# Shaping a minibinder for an OmpR/PhoB-type domain-containing protein

Our target was an OmpR/PhoB-type domain-containing protein from Cyanophyceae. Its site offered a largely hydrophobic helix bordered by charged residues, loops and strands.

Target sequence: MSINDLEFLHGAAFLRLLKGTSHVSISYLSCIHPSLYLTESQNKQSAILFKISKKPNSSWSFSFSSQEEFALISFHKSYPDIKLFIALICHRDGICCLSEEQLWTILDQNEGLANQRISVKRELRGSYYVKGTGRVPLERTIPQNNWPDAILSA

Starting binder, 87 residues: MSENKITVTLNEGGITVNSSDPKMIGIYIVYVVAAAEALKLDSEEVIELLEKYASSVTISAGLNLDDEEAFDLAEKAKKIKEKLEKQ

Computed backbone of the complex, before any changes:
């Protein structure tokens, strides 16, 4: 199995942003983090931090590093007015898109991002059930079309 | 920061992809393959297009892909990149 053409998985996610006749600009913020991007569509900017799981079936797990913690801090320092989303690529099942607000309802912001873990599961034909390890799950499940709809909505 | 930027624009003239950063070549290829699929080009035509316009492609396309379609196109783009690297 091809292991790490991460740019193709990121490309697959971004193809969904070409919905309809939108203009999409993608900036790679690799000096901050190799999975961090700034997007612009319909004059609205959003930042995307991707995480990838290669597990073929539910459930998926995503661990955060100190590099990703530093990336969030650095991003907000450089781009204080731009919303950031965490896009969890669940292999070929789809993409679970979290706003930063949702992230901090399931993770402990006081502990910082590093070494915290998110688990995602989905029943057949269901939405994504999301929780932080040892914490209460997100109150509402996240539908698969939240990517790209959360990014495209004004 | 700006030196790692890729800009993709859909307009009346098509998709314009400017790749100045080889680290982003996969995203470039995925957009080209998706546009080629919208225009019903086969893989040999896509390879010819990439070889002729290595730094930019202008294709007019509208896309409404689901997750399965987007991942299938990414897989196809990966195979095309592998063919190009063997030449």
């Amino acid at each position: 199995m091809s292991i790490n053409d991460l740019e193709f998985l990121h490309g697959a996610a971004f193809l969904r942003l070409l919905k309809g006749t939108s203009h999409v600009s993608i900036s790679y913020l690799s000096c901050i983090h190799p999975s961090l991007y700034l997007t612009e569509s319909q004059n609205k900017q959003s930042a995307i931090l991707f995480k990838i799981s290669k597990k073929p079936n539910s459930s998926w797990s995503f661990s955060f590093s100190s590099q990703e913690e530093f990336a969030l801090i650095s991003f907000h320092k450089s781009y204080p007015d731009i919303k950031l989303f965490i896009a969890l690529i669940c292999h070929r099942d789809g993409i679970c898109c979290l706003s930063e607000e949702q992230l901090w309802t399931i993770l402990d912001q006081n502990e910082g991002l590093a070494n915290q873990r998110i688990s995602v599961k989905r029943e057949l034909r269901g939405s994504y059930y999301v929780k932080g390890t040892g914490r209460v799950p997100l109150e509402r499940t996240i539908p698969q079309n939240n990517w790209p709809d959360a990014i495209l909505s004004a | 920061m700006s030196e790692n930027k890729i800009t993709v624009t859909l307009n009346e003239g098509g998709i314009t992809v400017n790749s100045s950063d080889p680290k982003m070549i996969g995203i470039y290829i995925v957009y080209v393959v998706a546009a080629a699929e919208a225009l019903k080009l086969d893989s040999e035509e896509v390879i010819e297009l990439l070889e002729k316009y290595a730094s930019s492609v202008t294709i007019s396309a509208g896309l409404n892909l689901d997750d399965e379609e987007a991942f299938d196109l990414a897989e196809k783009a990966k195979k095309i990149k592998e063919k190009l690297e063997k030449q």

At the outset, the binder's first and third helices covered target F8, A12 and L15, while binder D67, D72 and K78 formed salt bridges with target R16, R92 and D5, respectively.

In each round, we compared a variant with the parent sequence, meaning the best design so far. All structures and binding effects were computed, and none was tested experimentally.

## 1. F71M+A77K

When F71M+A77K entered the starting binder, predicted binding declined sharply. Binder F71 had nestled among target L9, A12, I89 and R92, and binder A77 had faced target F8. The variant had no reliable placement. Replacing a flat ring with a flexible chain, or crowding F8 with lysine, may have been responsible.

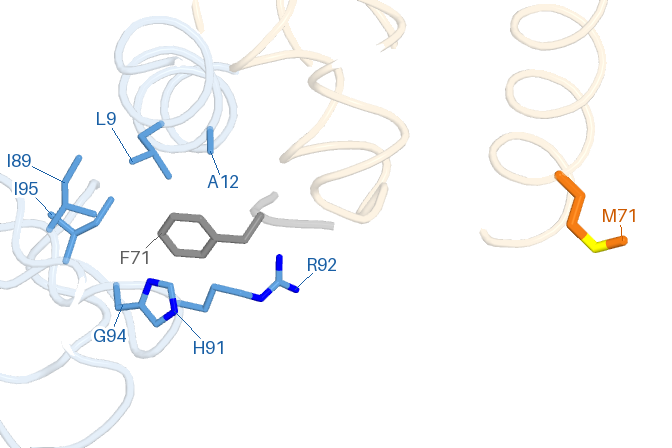
F71M overlaid on the parent pose near target L9, A12, I89 and R92, with the old side chain gray, the new orange and target residues blue. Each close-up shows one of several predicted models, with close polar atoms joined by dashes; only those that persist from model to model count as bonds in the text.

## 2. N4K+L10Q

The predicted effect of N4K+L10Q on binding was a large improvement, making this the parent sequence. Binder N4 had lacked a steady partner, and L10 had rested on target L18. Now the binder shifted, and its K4, V8 and Q10 made backbone hydrogen bonds with target Y28, V24 and S22, respectively. K4 also leaned on Y28, and V8 took over the L18 contact. This strand pairing plausibly explained the gain, though neither mutation was tested alone.

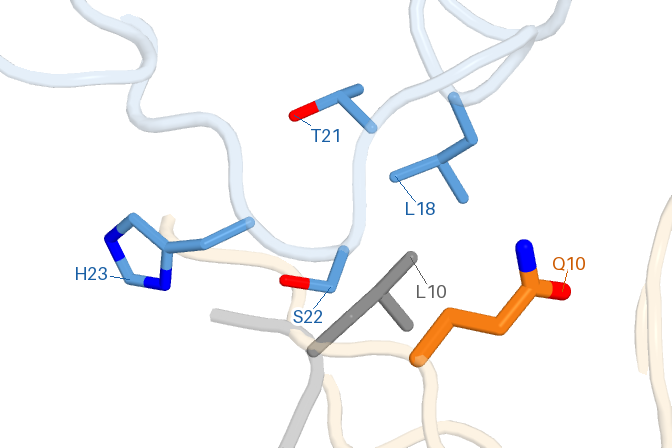
L10Q beside target L18, T21, S22 and H23.

## 3. T7L+D67Q+F71H

The T7L+D67Q+F71H variant's affinity was estimated to be far below the parent's, and no dependable complex emerged. Binder T7 had only grazed the target strand. Likelier causes were D67Q, which removed the charge paired with target R16, and F71H, which offered a more polar ring to target L9 and I89.

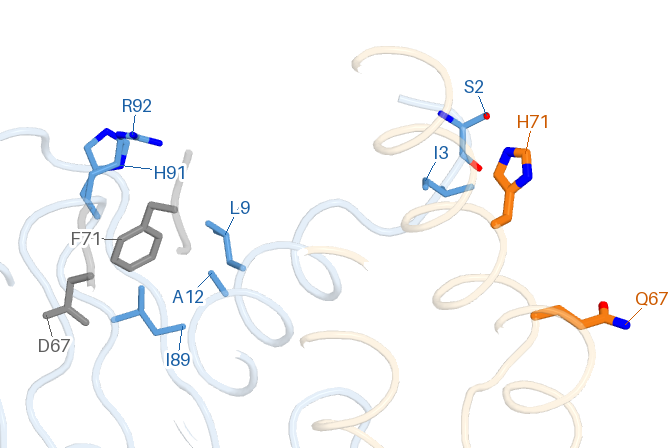
F71H and D67Q overlaid on the parent pose, with target L9, A12, I89 and R92.

## 4. L65M+E85T

The L65M+E85T mutant was expected to bind much less avidly than the parent. Binder L65 had lain against target L15, and binder E85 had hydrogen-bonded to target S2. Methionine may have fitted less snugly, or threonine fallen short, but the variant's position was too uncertain to tell.

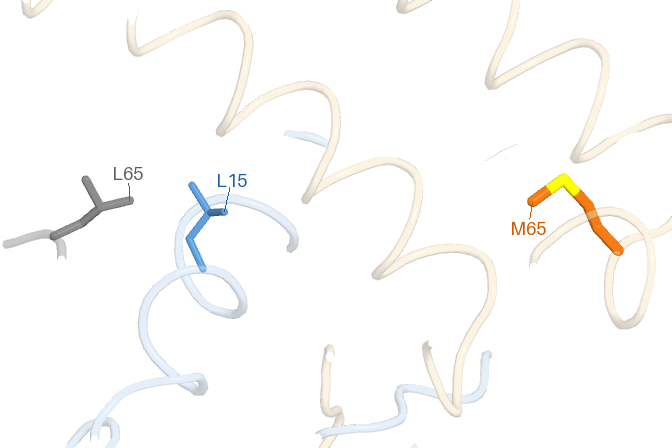
L65M overlaid on the parent pose beside target L15.

## 5. I6K+I27A

The I6K+I27A variant showed greatly reduced binding in the prediction, with no convincing bound arrangement. Binder I6 had paired with the backbone of target I26, while binder I27 had contacted target E7, F14, Y28 and Y37. Alanine probably left that aromatic patch underfilled, and lysine may have brought charge into greasy surroundings.

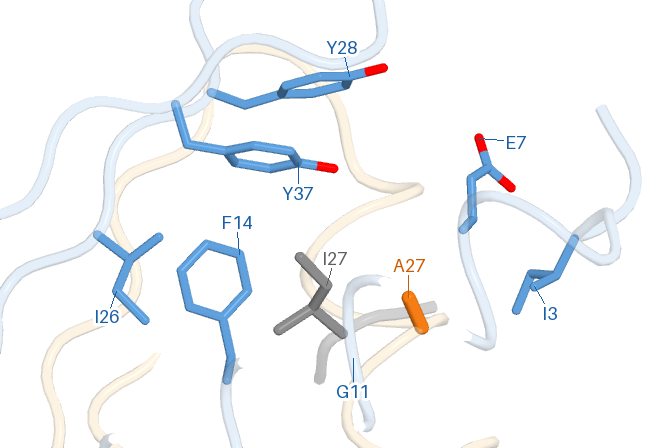
I27A among target E7, F14, Y28 and Y37.

## 6. K4E+K5E+Y31L

When K4E+K5E+Y31L was introduced, modeled binding fell steeply. Binder Y31 had touched target F14, L15, L18 and I26 and hydrogen-bonded to the F14 backbone; leucine reached only L15. Binder E4 kept the backbone bond to target Y28 but stopped packing against it, and position 5 stayed peripheral. Either thinner packing or the charge reversals could have mattered.

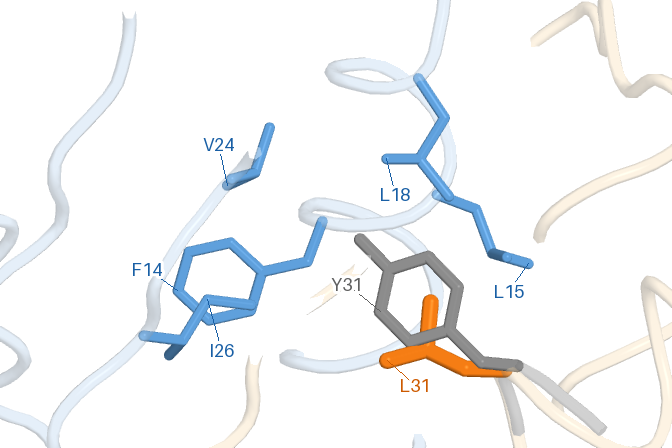
Y31L beside target F14, L15, L18 and I26.

## 7. K4E+V8T+I27L

The computed effect of K4E+V8T+I27L was a large reduction in binding. Binder K4 had leaned on target Y28, V8 on target L18, and I27 on the aromatic patch. The new contacts could not be trusted, leaving reversed charge, added polarity and altered branching all as possible causes.

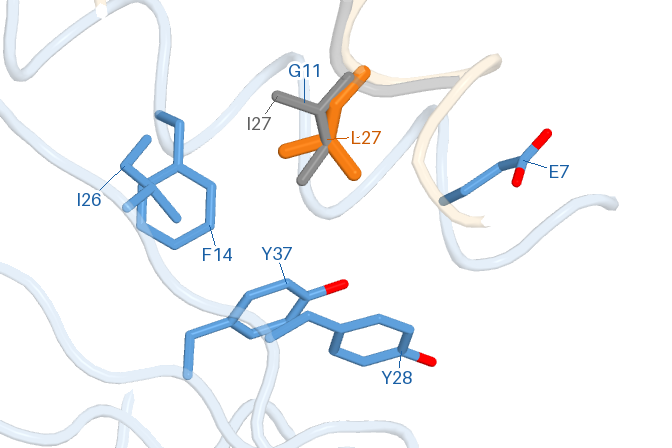
I27L among target E7, F14, Y28 and Y37.

## 8. E3S+D66P+F71L

For E3S+D66P+F71L, estimated affinity was much lower than the parent's. The binder shifted, and its L71 retained target R92 but lost L9, A12 and I89, suggesting that leucine could not fill the ring's pocket. Binder S3 also loosened the contact with target Y28, and P66 lost a marginal one with target R16.

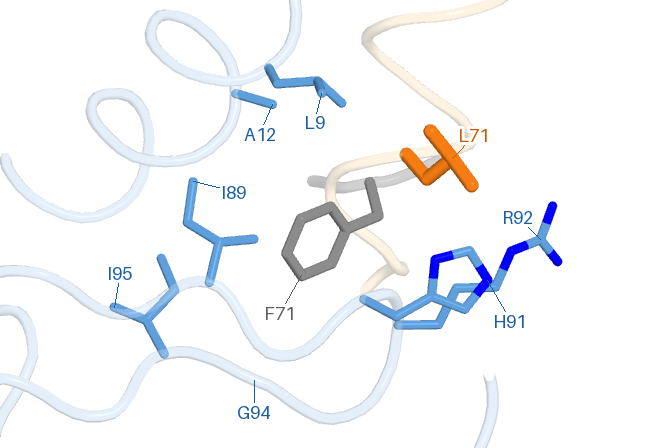
F71L near target L9, A12, I89 and R92.

## 9. I27M+E85S

The I27M+E85S mutant was predicted to bind far less avidly, and it found no credible pose. Methionine preserved hydrophobicity, but perhaps not the branched shape that had suited target F14 and Y37. The short serine may also have forfeited the hydrogen bond to target S2.

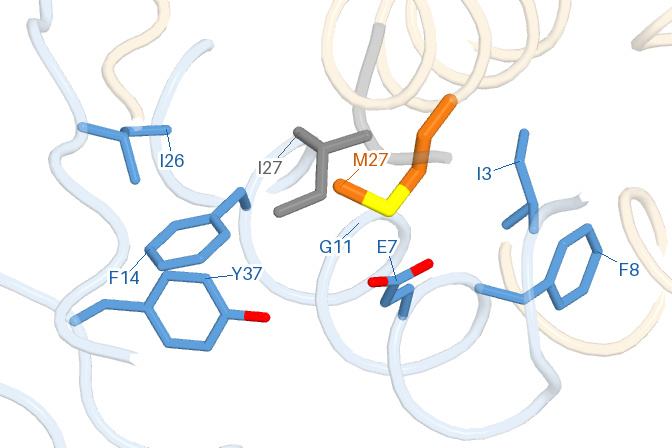
I27M among target E7, G11, F14 and Y37.

## 10. L65A+A74R

The L65A+A74R variant showed much weaker computed binding and could not be placed reliably. Binder A74 had sat close against target A12, where arginine probably lacked room. Trimming binder L65 likely also sacrificed its hydrophobic contact with target L15.

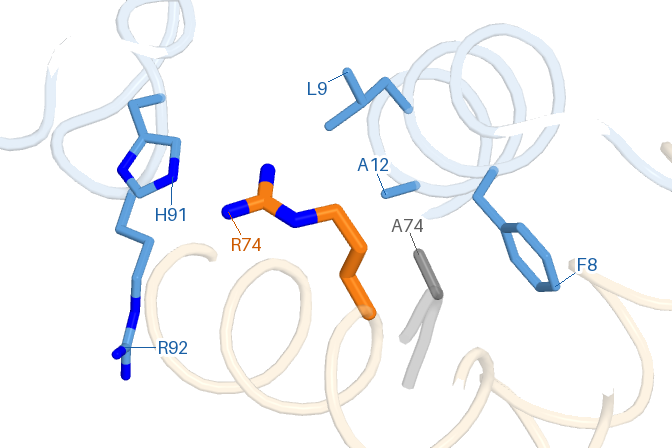
A74R near target F8, L9, A12 and R92.

## 11. I6L+G26V+A54P

When I6L+G26V+A54P was introduced, predicted binding improved, and this became the parent sequence. Binder L6 kept the backbone bond to target I26 and added packing against it. Binder V26 traded glycine's backbone bond to target E7 for packing against E7 and F8, while position 54 still had no steady target contact. The extra buried surface apparently outweighed losses elsewhere, including binder I27's contact with target Y28.

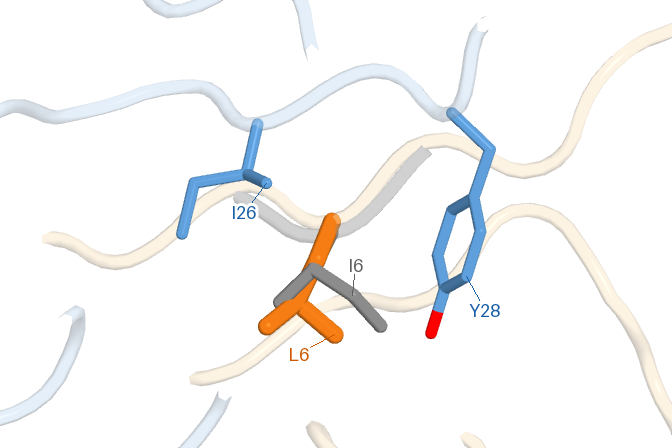
I6L beside target I26 and Y28.

## 12. K4R+D66S

Judged against the new parent, the predicted effect of K4R+D66S was roughly neutral, so the parent stayed. Binder R4 lost lysine's backbone bond and packing with target Y28, merely brushing S27. Binder position 66 still only skimmed target R16. The contacts did not explain why losing Y28 cost so little.

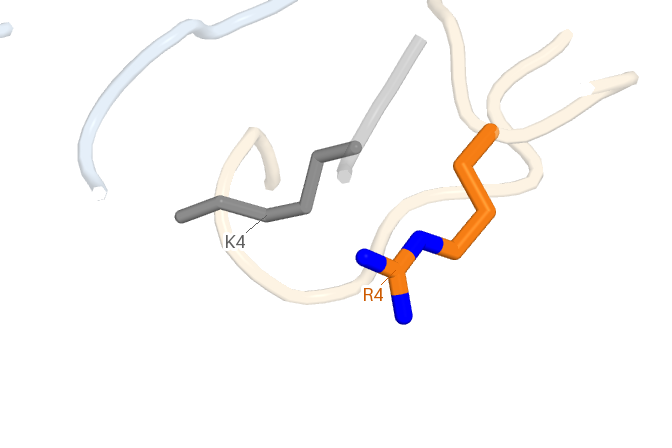
K4R, with the old binder overlaid on the new pose and no target residue close enough to draw.

## 13. V8T+I27E

The V8T+I27E variant's estimated affinity fell far below the parent's, and its placement was unresolved. Binder V8 had covered target L18, and I27 had met target E7, G11, F14 and Y37. Both mutations made hydrophobic contacts polar, a likely penalty, and glutamate may also have repelled E7.

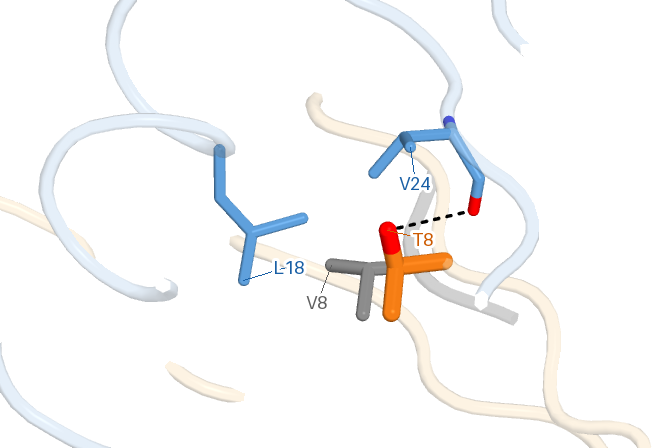
V8T beside target L18 and V24.

## 14. N64R+L73E

The N64R+L73E mutant was expected to bind much more weakly and yielded no trustworthy complex. Binder N64 had only skirted target L18 and K19, and binder L73 had scarcely reached target L15, so lost contacts explained little. Arginine near K19, or glutamate near hydrophobic L15, may have been unfavorable.

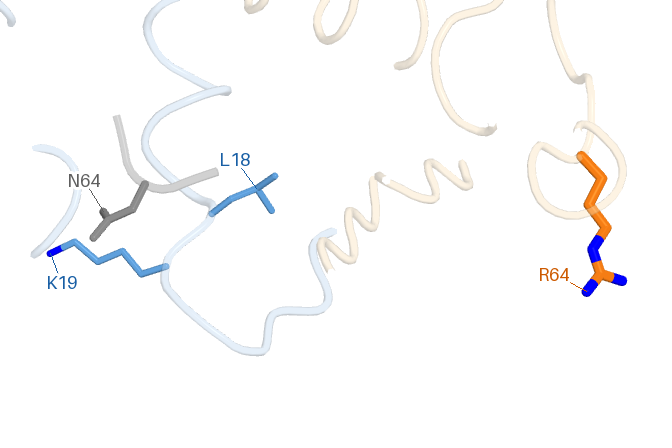
N64R overlaid on the parent pose near target L18 and K19.

## 15. Q10L+Y31I

The Q10L+Y31I variant showed essentially unchanged binding in the model and was not carried forward. Binder L10 kept the backbone pairing with target S22 and exchanged glutamine's hydrogen bond to G20 for packing against K19 and G20. Of tyrosine's partners, binder I31 retained only target L18. Neither glutamine nor tyrosine therefore seemed indispensable, although opposing effects could have canceled.

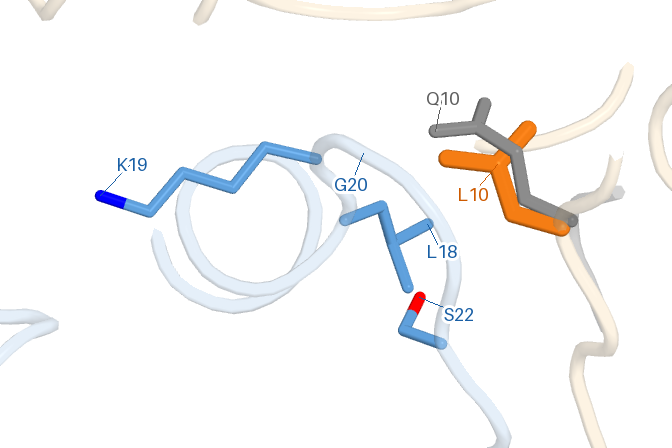
Q10L beside target L18, K19, G20 and S22.

## What the predictions favored

The best design came from round 11. It carried N4K+I6L+L10Q+G26V+A54P, had a confidently modeled interface, and was predicted to bind far better than the start.

Final sequence: MSEKKLTVTQNEGGITVNSSDPKMIVIYIVYVVAAAEALKLDSEEVIELLEKYPSSVTISAGLNLDDEEAFDLAEKAKKIKEKLEKQ

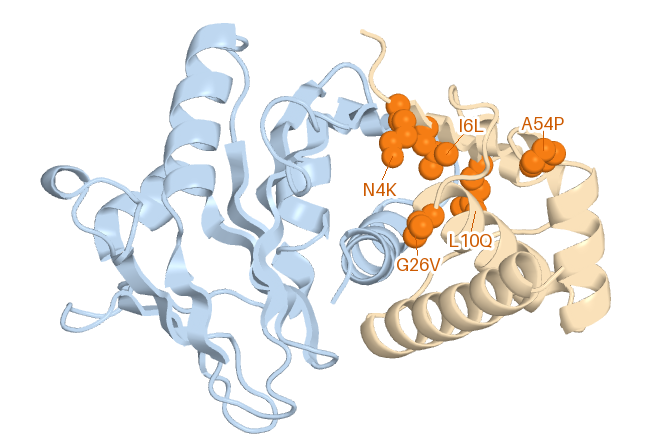
The final complex, with the target pale blue, the binder pale orange and side chains differing from the start as orange spheres.

So what did this target want? Because mutations always came together, individual preferences remained inferences. The predictions favored a binder strand paired with the backbone of target S22 through Y28, with hydrophobic L6 and V8 covering target I26 and L18. In the binder's first helix, they favored branched V26 against target F8 and I27 against target F14 and Y37. Binder positions 4, 10, 31 and 66 tolerated some substitution.

Farther along the binder, they favored L65 against target L15, aromatic F71 in the pocket by target L9 and I89, and small alanines at 74 and 77. Charged D67, D72 and K78 complemented target R16, R92 and D5 around the rim. The changes to avoid, by these predictions, were replacing binder I27 or F71, trimming L65, making positions 6 or 8 polar, and putting charged side chains at 73, 74 or 77 against the target's hydrophobic helix.